The target is the transcriptional regulator MraZ from Acidobacteriota: MFRGNHPTRIDDKGRLKVPADFKREIEDKFQNQTFYVTSFNGKEARLYPMEEWERFEAKLAALPSLNPTRQKLLNVSNYYGQVVEMDGQGRVTIPGLLREAAEIKGEVAVMGFLQYLVVRNAEHLKNEIESAPFTAEDEKTLSDLGI

The starting nanobody, numbered sequentially along its chain: QVQLVESGGGLVQPGGSLRLSCAASGSRVSLTIMGWYRQAPGKQRELVAHIFISGRLEYADSVKGRFTISRDNAKNTVYLQMNSLKPEDTAVYYCNEAKTVVAVLDNLDSSGITSWGQGTQVTVSS

Backbone model:
Amino acid sequence: MFRGNHPTRIDDKGRLKVPADFKREIEDKFQNQTFYVTSFNGKEARLYPMEEWERFEAKLAALPSLNPTRQKLLNVSNYYGQVVEMDGQGRVTIPGLLREAAEIKGEVAVMGFLQYLVVRNAEHLKNEIESAPFTAEDEKTLSDLGI
Amino acid sequence: QVQLVESGGGLVQPGGSLRLSCAASGSRVSLTIMGWYRQAPGKQRELVAHIFISGRLEYADSVKGRFTISRDNAKNTVYLQMNSLKPEDTAVYYCNEAKTVVAVLDNLDSSGITSWGQGTQVTVSS
Repeated sequence: MFRGNHPTRIDDKGRLKVPADFKREIEDKFQNQTFYVTSFNGKEARLYPMEEWERFEAKLAALPSLNPTRQKLLNVSNYYGQVVEMDGQGRVTIPGLLREAAEIKGEVAVMGFLQYLVVRNAEHLKNEIESAPFTAEDEKTLSDLGI
Repeated sequence: QVQLVESGGGLVQPGGSLRLSCAASGSRVSLTIMGWYRQAPGKQRELVAHIFISGRLEYADSVKGRFTISRDNAKNTVYLQMNSLKPEDTAVYYCNEAKTVVAVLDNLDSSGITSWGQGTQVTVSS
């Protein structure tokens, strides 16, 4: 499971170097270094190891084909999504359409979200944390679910 | 345009072995879900094996332990090694490519999301 934050930079060709700790976990757990790079909201990139994405897709396919939430998710995740291989330098390319929508350029945060990695514009992430902090109400909500 | 060309079929005695090959062009076998299906006369086409983009493998119960699917990314080719062949394995074997897990699991997905080869005949008889 991925966790923690690794500030980094994305280059002029839209490539980011996968943090060494995450790269090592991917190499240890998975047969290859192929990712599905996508987004559900156009505000962040999600980098799923391909096996984790395949598992997620299988669950999505089990929903009725006319389910409107299923259709909305397929639309947005296909709109932004691409299969991407990590290159020989440990870099992953973020697709241009997604980079433009999420302003993924310059300074970015690469964060572990358990089954996948999230890449955010560093300034956008800082502003969001400051404007919508984790509250005592949020803590109670999780405690009520056994966290 | 994706093209899939199967080869390696033929006539073999029960207990024998064959290796099928599927040469792909117009796509990269490392970036798609590749599979083998078969169809016996008068029967519906059925799954034999898949190899997923992640490298994860899936087999029909009837062939587990006897058949092995594999992929050679440098040659852009998928293989089906078939051992301990039985008369029940007699069929036309088809190579298949699917872009997504949804296309694989739906089985009834529209054309254009999946691609098929022309097939290669495997006949197992004494």

All structures and binding changes described here came from computational prediction, with nothing measured in the lab.

Following S30N+V102L, the binder was predicted to bind the target more tightly. In CDR1, Ser30 had only grazed the target's Glu85, whereas the longer Asn30 hydrogen-bonded to it. In CDR3, Leu102 reached beyond valine's light contacts to pack against Ala61 and Leu74, a nonpolar patch on the target's helices. Either substitution could explain the gain, and both were carried forward into the parent, the best design so far.

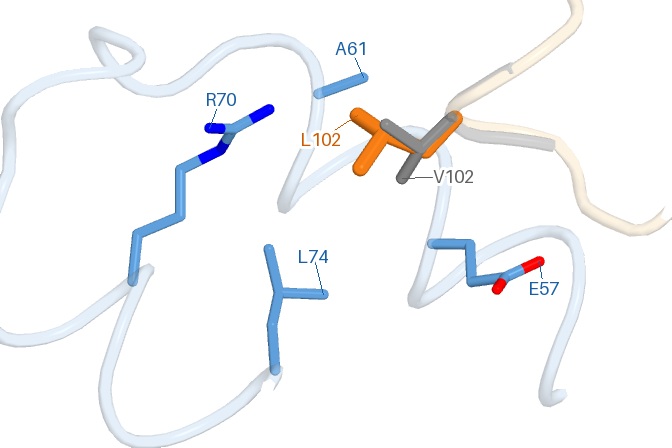
V102L beside the target's Glu57, Ala61, Arg70 and Leu74, with the old side chain in gray, the new one in orange and target residues in blue. Only one of the repeated predictions is pictured each time, with dashes for its possible hydrogen bonds; the text counts only contacts that most of the models share.

S54W+T100N+V101R was expected to weaken binding sharply, and the variant had no reliable pose. In the parent, Ser54 of CDR2 had nestled against the target's Met50 and Glu51 while hydrogen-bonding to Asn32 and Glu54. Val101 of CDR3 had lain against the target's Glu54, Glu57 and Ala58, with Thr100 hardly involved. Bulky replacements may have crowded either snug site.

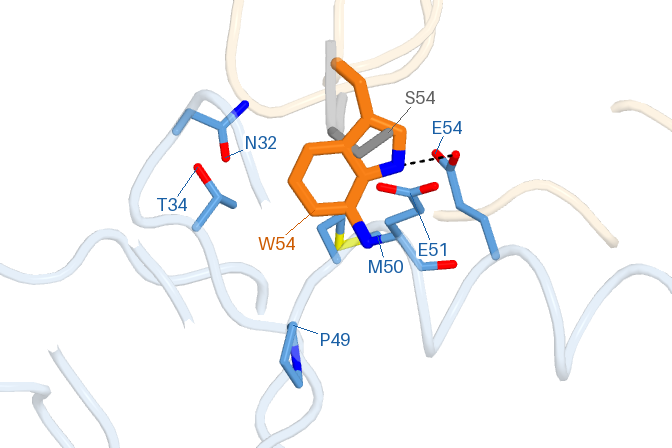
S54W among the target's Asn32, Met50, Glu51 and Glu54.

In the prediction, the L31M+F52I+L102E+L105P form gripped the target far less tightly. It could not be placed with confidence. All four original residues had made packing contacts with the target: Leu31 with Glu85, Phe52 with Glu54, Leu102 with Ala61 and Leu74, and Leu105 with Ala58 and Ala61. A charged glutamate seems a poor match for the nonpolar patch at position 102, though it was not tested alone.

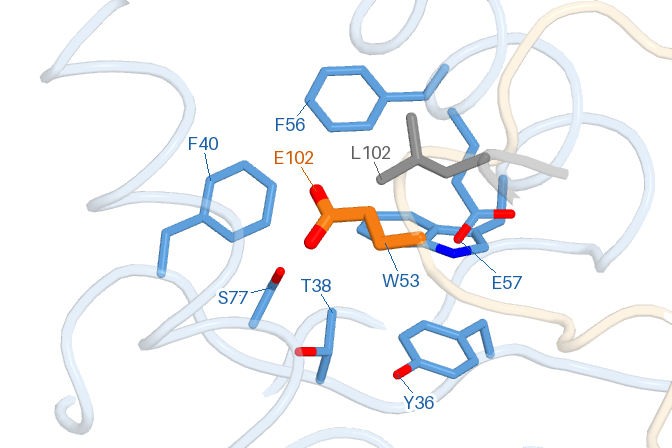
L102E, with the variant overlaid on the parent's pose, near target residues including Trp53, Phe56 and Glu57.

With R56W+L102Y, the binder was predicted to bind less tightly. Position 56 in CDR2 remained marginal with either side chain. Tyr102 preserved the packing on the target's Ala61 and Leu74 and added a hydrogen bond to Asn78. Elsewhere, the binder's Arg28 gained a salt bridge to the target's Glu85, and its Ile53 settled against Thr34. These added contacts did not explain the decline, and the parent was kept.

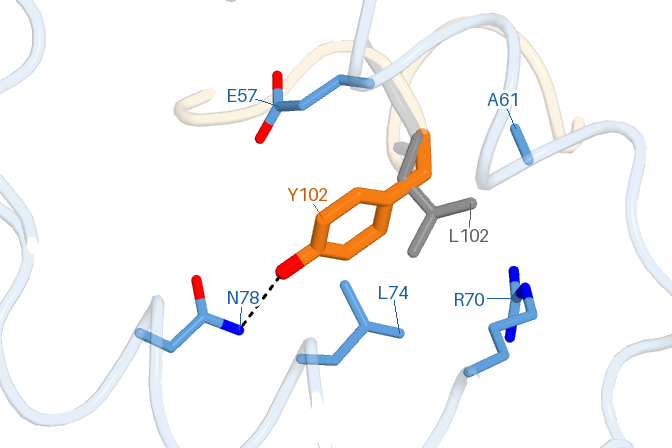
L102Y with the target's Ala61, Leu74 and Asn78.

S54K was expected to weaken binding severely. This substitution alone left the binder without a credible pose. Lysine might look attractive beside the target's Glu51 and Glu54, but serine had fitted closely there and hydrogen-bonded through both its backbone and its hydroxyl. That precise fit probably mattered more than an opposite charge.

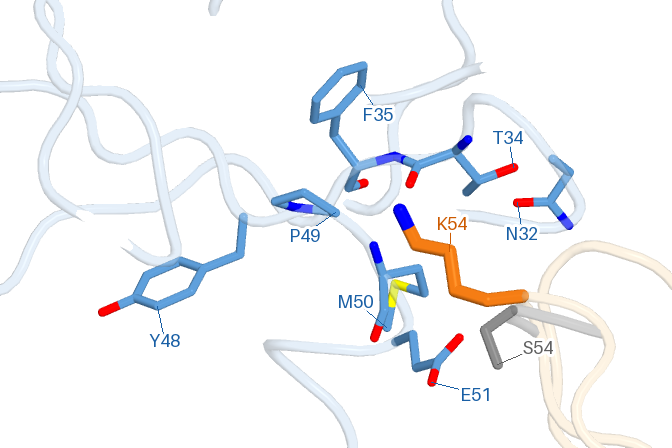
S54K, with the variant overlaid on the parent's pose, near the target's Asn32, Met50 and Glu51.

The L31S+R56D form had a much looser predicted grip, and no dependable pose emerged. Serine removed most of the side chain that Leu31 had rested on the target's Glu85. Aspartate put a negative charge where Arg56 had skirted the target's Gln31, Glu51 and Glu54. Lost packing and repulsion were both plausible causes.

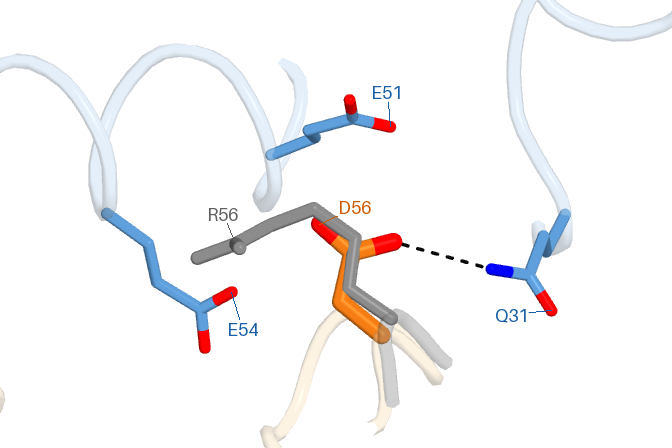
R56D near the target's Gln31, Glu51 and Glu54.

After T100S, the binder was predicted to hold the target more tightly. Threonine and serine both just brushed the target's Glu57, so the contacts offered no explanation. Removing threonine's branching methyl group may have let CDR3 settle more comfortably. Ser100 became part of the parent.

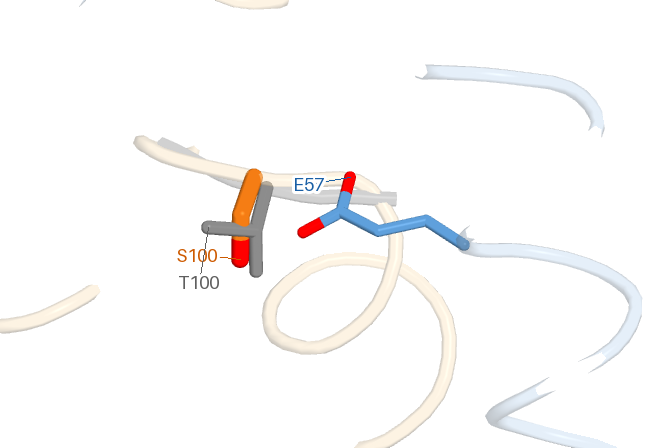
T100S beside the target's Glu57.

N30K+G55W was expected to weaken binding. Lys30 turned the hydrogen bond with the target's Glu85 into a salt bridge, and Trp55 in CDR2 packed on the loop residues Gln31 and Asn32, which glycine had scarcely reached. However, the binder's Leu31 lost its packing on Glu85, and its Ser54 lost a backbone hydrogen bond to Asn32. The larger side chains may have displaced their neighbors, and neither was kept.

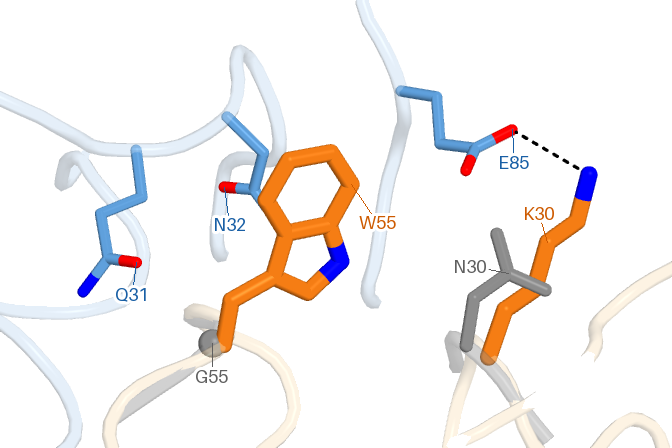
G55W and N30K with the target's Gln31, Asn32 and Glu85.

The L31F+F52Y+G55L+R56K form was predicted to grip the target more tightly. Phe31 spread across the target's strand residues Val83 and Glu85, where leucine had covered only Glu85. Tyr52 preserved the aromatic packing on the target's Glu54. Leu55 lay against the target's Gln31 and Asn32 and made a backbone hydrogen bond to Gln31, while Lys56 formed a salt bridge with Glu51.

These gains apparently outweighed Lys56's closeness to the target's like-charged Arg55 and the loss of the backbone bond from the binder's Ser54 to Asn32. No single substitution could be credited, and all four entered the parent.

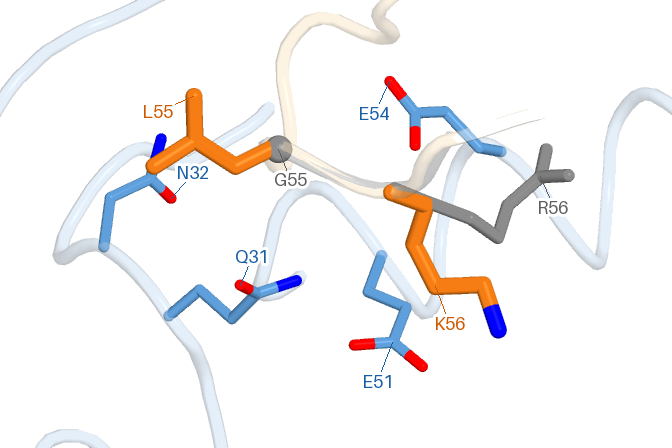
G55L and R56K with the target's Gln31, Asn32, Glu51 and Glu54.

Following Y52N+S54A+L102V+D106E, predicted binding was far weaker, with no trustworthy pose. The binder gave up the ring that had rested on the target's Glu54 and the hydroxyl that had bonded to it. Valine also shortened the side chain that by now reached the target's Leu60, Ala61 and Leu74, while Asp106 had only skimmed Arg70. Alanine was unlikely to cause crowding, so any harm at position 54 more likely came from the missing hydroxyl.

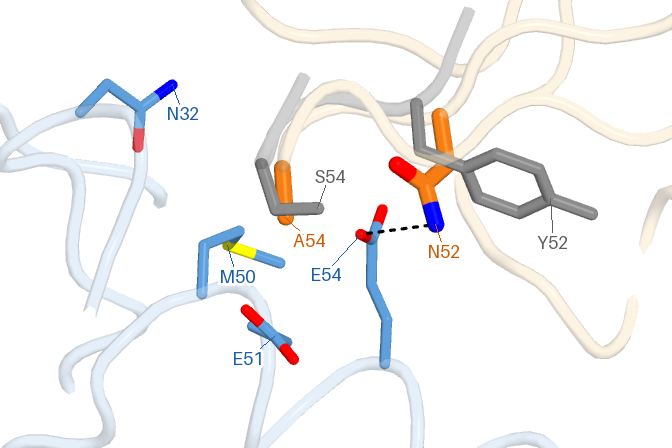
S54A and Y52N with the target's Asn32, Met50, Glu51 and Glu54.

F31Y+I53L+V101I+L105Y was expected to weaken binding greatly. Yet most contacts survived. Tyr31 still covered the target's Val83 and Glu85, and Tyr105 still met Ala61. Leu53 retained isoleucine's packing on the target's Met50 and Val83 and its backbone bonds to Asn32 and Glu54. Only Ile101 lost a contact, the packing on Glu54. That hardly explained so large a drop, although these sites may be sensitive to exact side-chain shape.

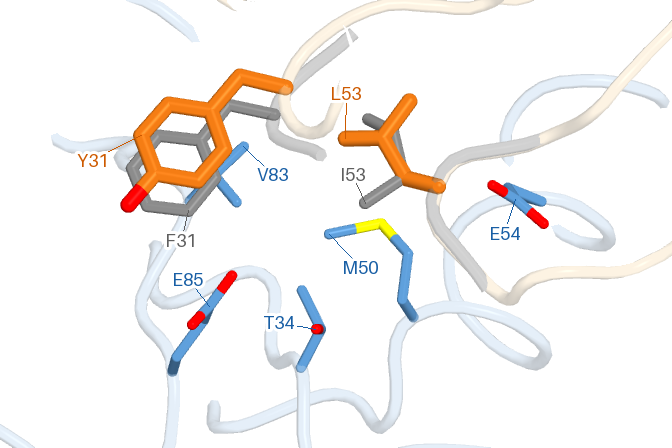
I53L and F31Y with the target's Thr34, Met50, Glu54, Val83 and Glu85.

The I113R form gripped the target about as tightly as the parent in the prediction. Neither side chain at this CDR3 position made lasting contact with the target, which probably explains why so different a residue mattered so little. The parent kept Ile113.

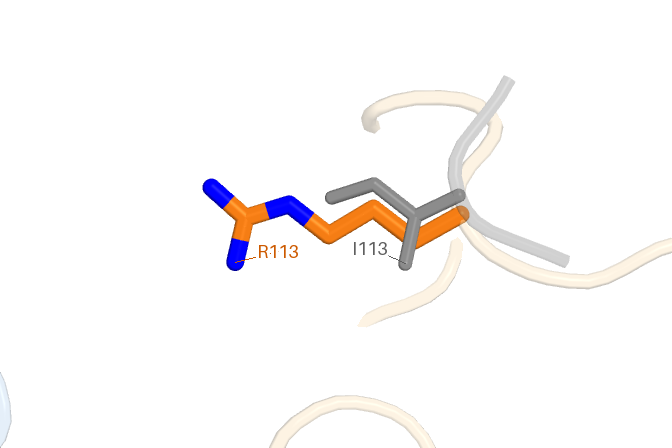
I113R, with no target residue near enough to be drawn.

With L55E+K56T+S100G+V101G, the binder was predicted to bind much less tightly. Glu55 held on to the target's Gln31 but lost Asn32, and Thr56 gave up the salt bridge to Glu51. Gly100 stayed peripheral. Gly101 kept the backbone hydrogen bond to the target's Glu57 but lost all of valine's packing. Backbone bonds evidently could not make up for the combined losses, and adjacent glycines may also have loosened CDR3.

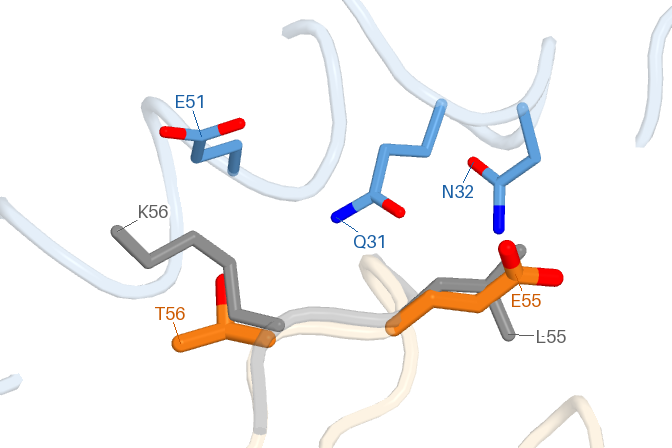
L55E and K56T with the target's Gln31, Asn32 and Glu51.

L55Y was expected to weaken binding. Tyrosine still packed on the target's Gln31, but it lost the backbone hydrogen bond to that residue and the packing on Asn32. Tryptophan had not made that bond either, which suggests that leucine fitted this loop better than a large ring did. Leu55 stayed.

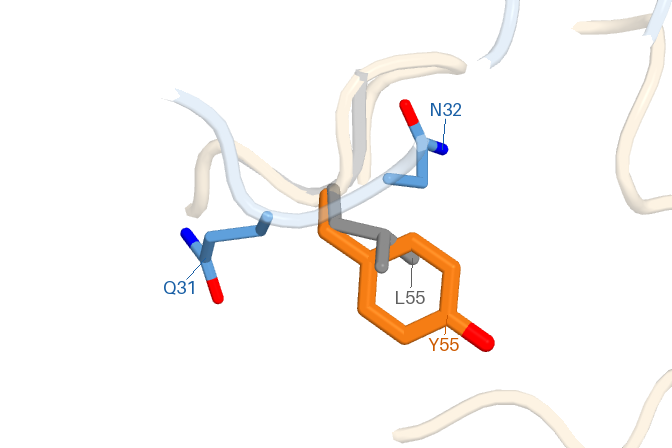
L55Y beside the target's Gln31 and Asn32.

The Y52D+S54Q form had a far weaker predicted grip and no convincing pose. Aspartate replaced the ring lying on the target's Glu54 with a like charge. Glutamine can form hydrogen bonds, but its length probably prevented it from copying serine's. The two effects could not be separated, though every variant lacking Ser54 had now lost its pose.

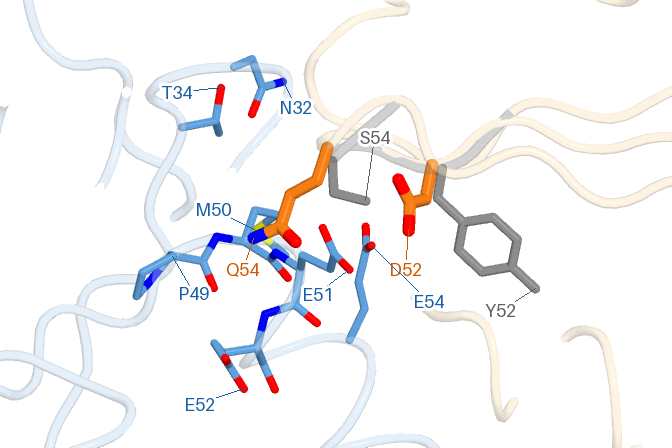
S54Q and Y52D, with the variant overlaid on the parent's pose, near the target's Asn32, Met50, Glu51 and Glu54.

Following K56Y+V101R+D106W, the binder was predicted to bind far less tightly. Tyr56 lost the salt bridge to the target's Glu51. Arg101 gained a hydrogen bond to the backbone of the target's Glu54 but no longer packed on Ala58. Trp106 bonded to the backbone of the target's Ala61 and packed on Ala61, Arg70 and Leu74, while the binder's Leu102 traded Leu74 for Glu57. The tryptophan may have competed for leucine's patch, so that its new contacts came at the expense of an established one.

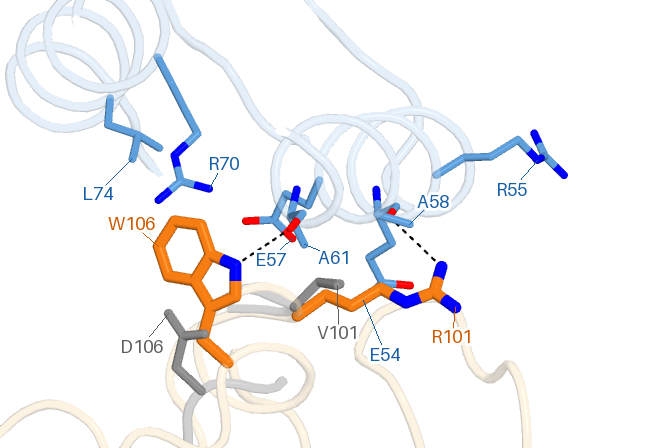
V101R and D106W with the target's Glu54, Glu57, Ala58, Ala61, Arg70 and Leu74.

V29I+L105P+D106E was expected to improve binding. None of the new residues touched the target steadily. Position 29 in CDR1 had not done so before, Pro105 gave up leucine's packing on the target's Ala61, and Glu106 lost a faint contact with Arg70. Instead, the binder's Asp109 came to rest on the target's Ser65, perhaps because proline reshaped CDR3. All three were kept. L105P and D106E had each appeared in a variant that fared badly, which suggests that their companion substitutions had done the damage.

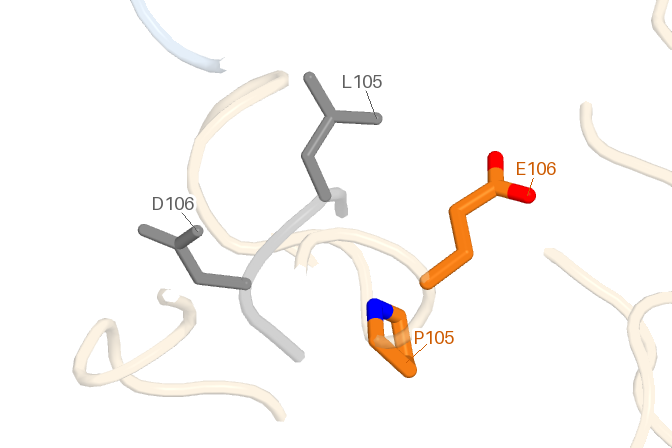
L105P and D106E, with the earlier binder overlaid on the new pose and no target residue near enough to be drawn.

This variant was the best design overall, with a confidently modelled interface and much stronger predicted binding than the start. It carried V29I+S30N+L31F+F52Y+G55L+R56K+T100S+V102L+L105P+D106E.

Its sequence was: QVQLVESGGGLVQPGGSLRLSCAASGSRINFTIMGWYRQAPGKQRELVAHIYISLKLEYADSVKGRFTISRDNAKNTVYLQMNSLKPEDTAVYYCNEAKSVLAVPENLDSSGITSWGQGTQVTVSS

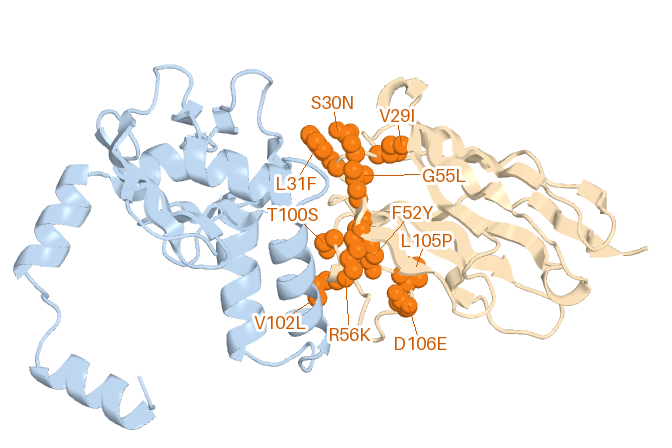
The whole final complex, with the target in pale blue, the binder in pale orange and side chains that differ from the start as orange spheres.

Against MraZ, the predictions favored a closely fitted CDR2. They called for an aromatic ring at position 52 on the target's Glu54, isoleucine at 53 against Met50 and Val83, and above all serine at 54, small and able to hydrogen-bond to Glu54. Leucine at 55 suited the target's Gln31 and Asn32. Lysine at 56 was compatible with this acidic neighborhood, although its salt bridge was not among the final design's main contacts.

In CDR1, the favored pair was Asn30, bonding to the target's Glu85, and Phe31, covering Val83 and Glu85. In CDR3, the predictions preferred serine at 100, compact valine at 101 against the target's Glu54, Glu57 and Ala58, and leucine at 102 on Leu60, Ala61 and Leu74. The binder's Asp109 completed the final interface, resting on the target's Ser65 and forming a salt bridge with Arg70.

The clearest things to avoid, by these predictions, were replacing Ser54 and putting a large ring at 55. Replacing Val101, removing the ring at 52 and placing acidic residues in CDR2 also accompanied large losses, though only in combination with other substitutions. Extra contacts from bulky side chains were no guarantee of better predicted binding, particularly when neighboring residues lost their own.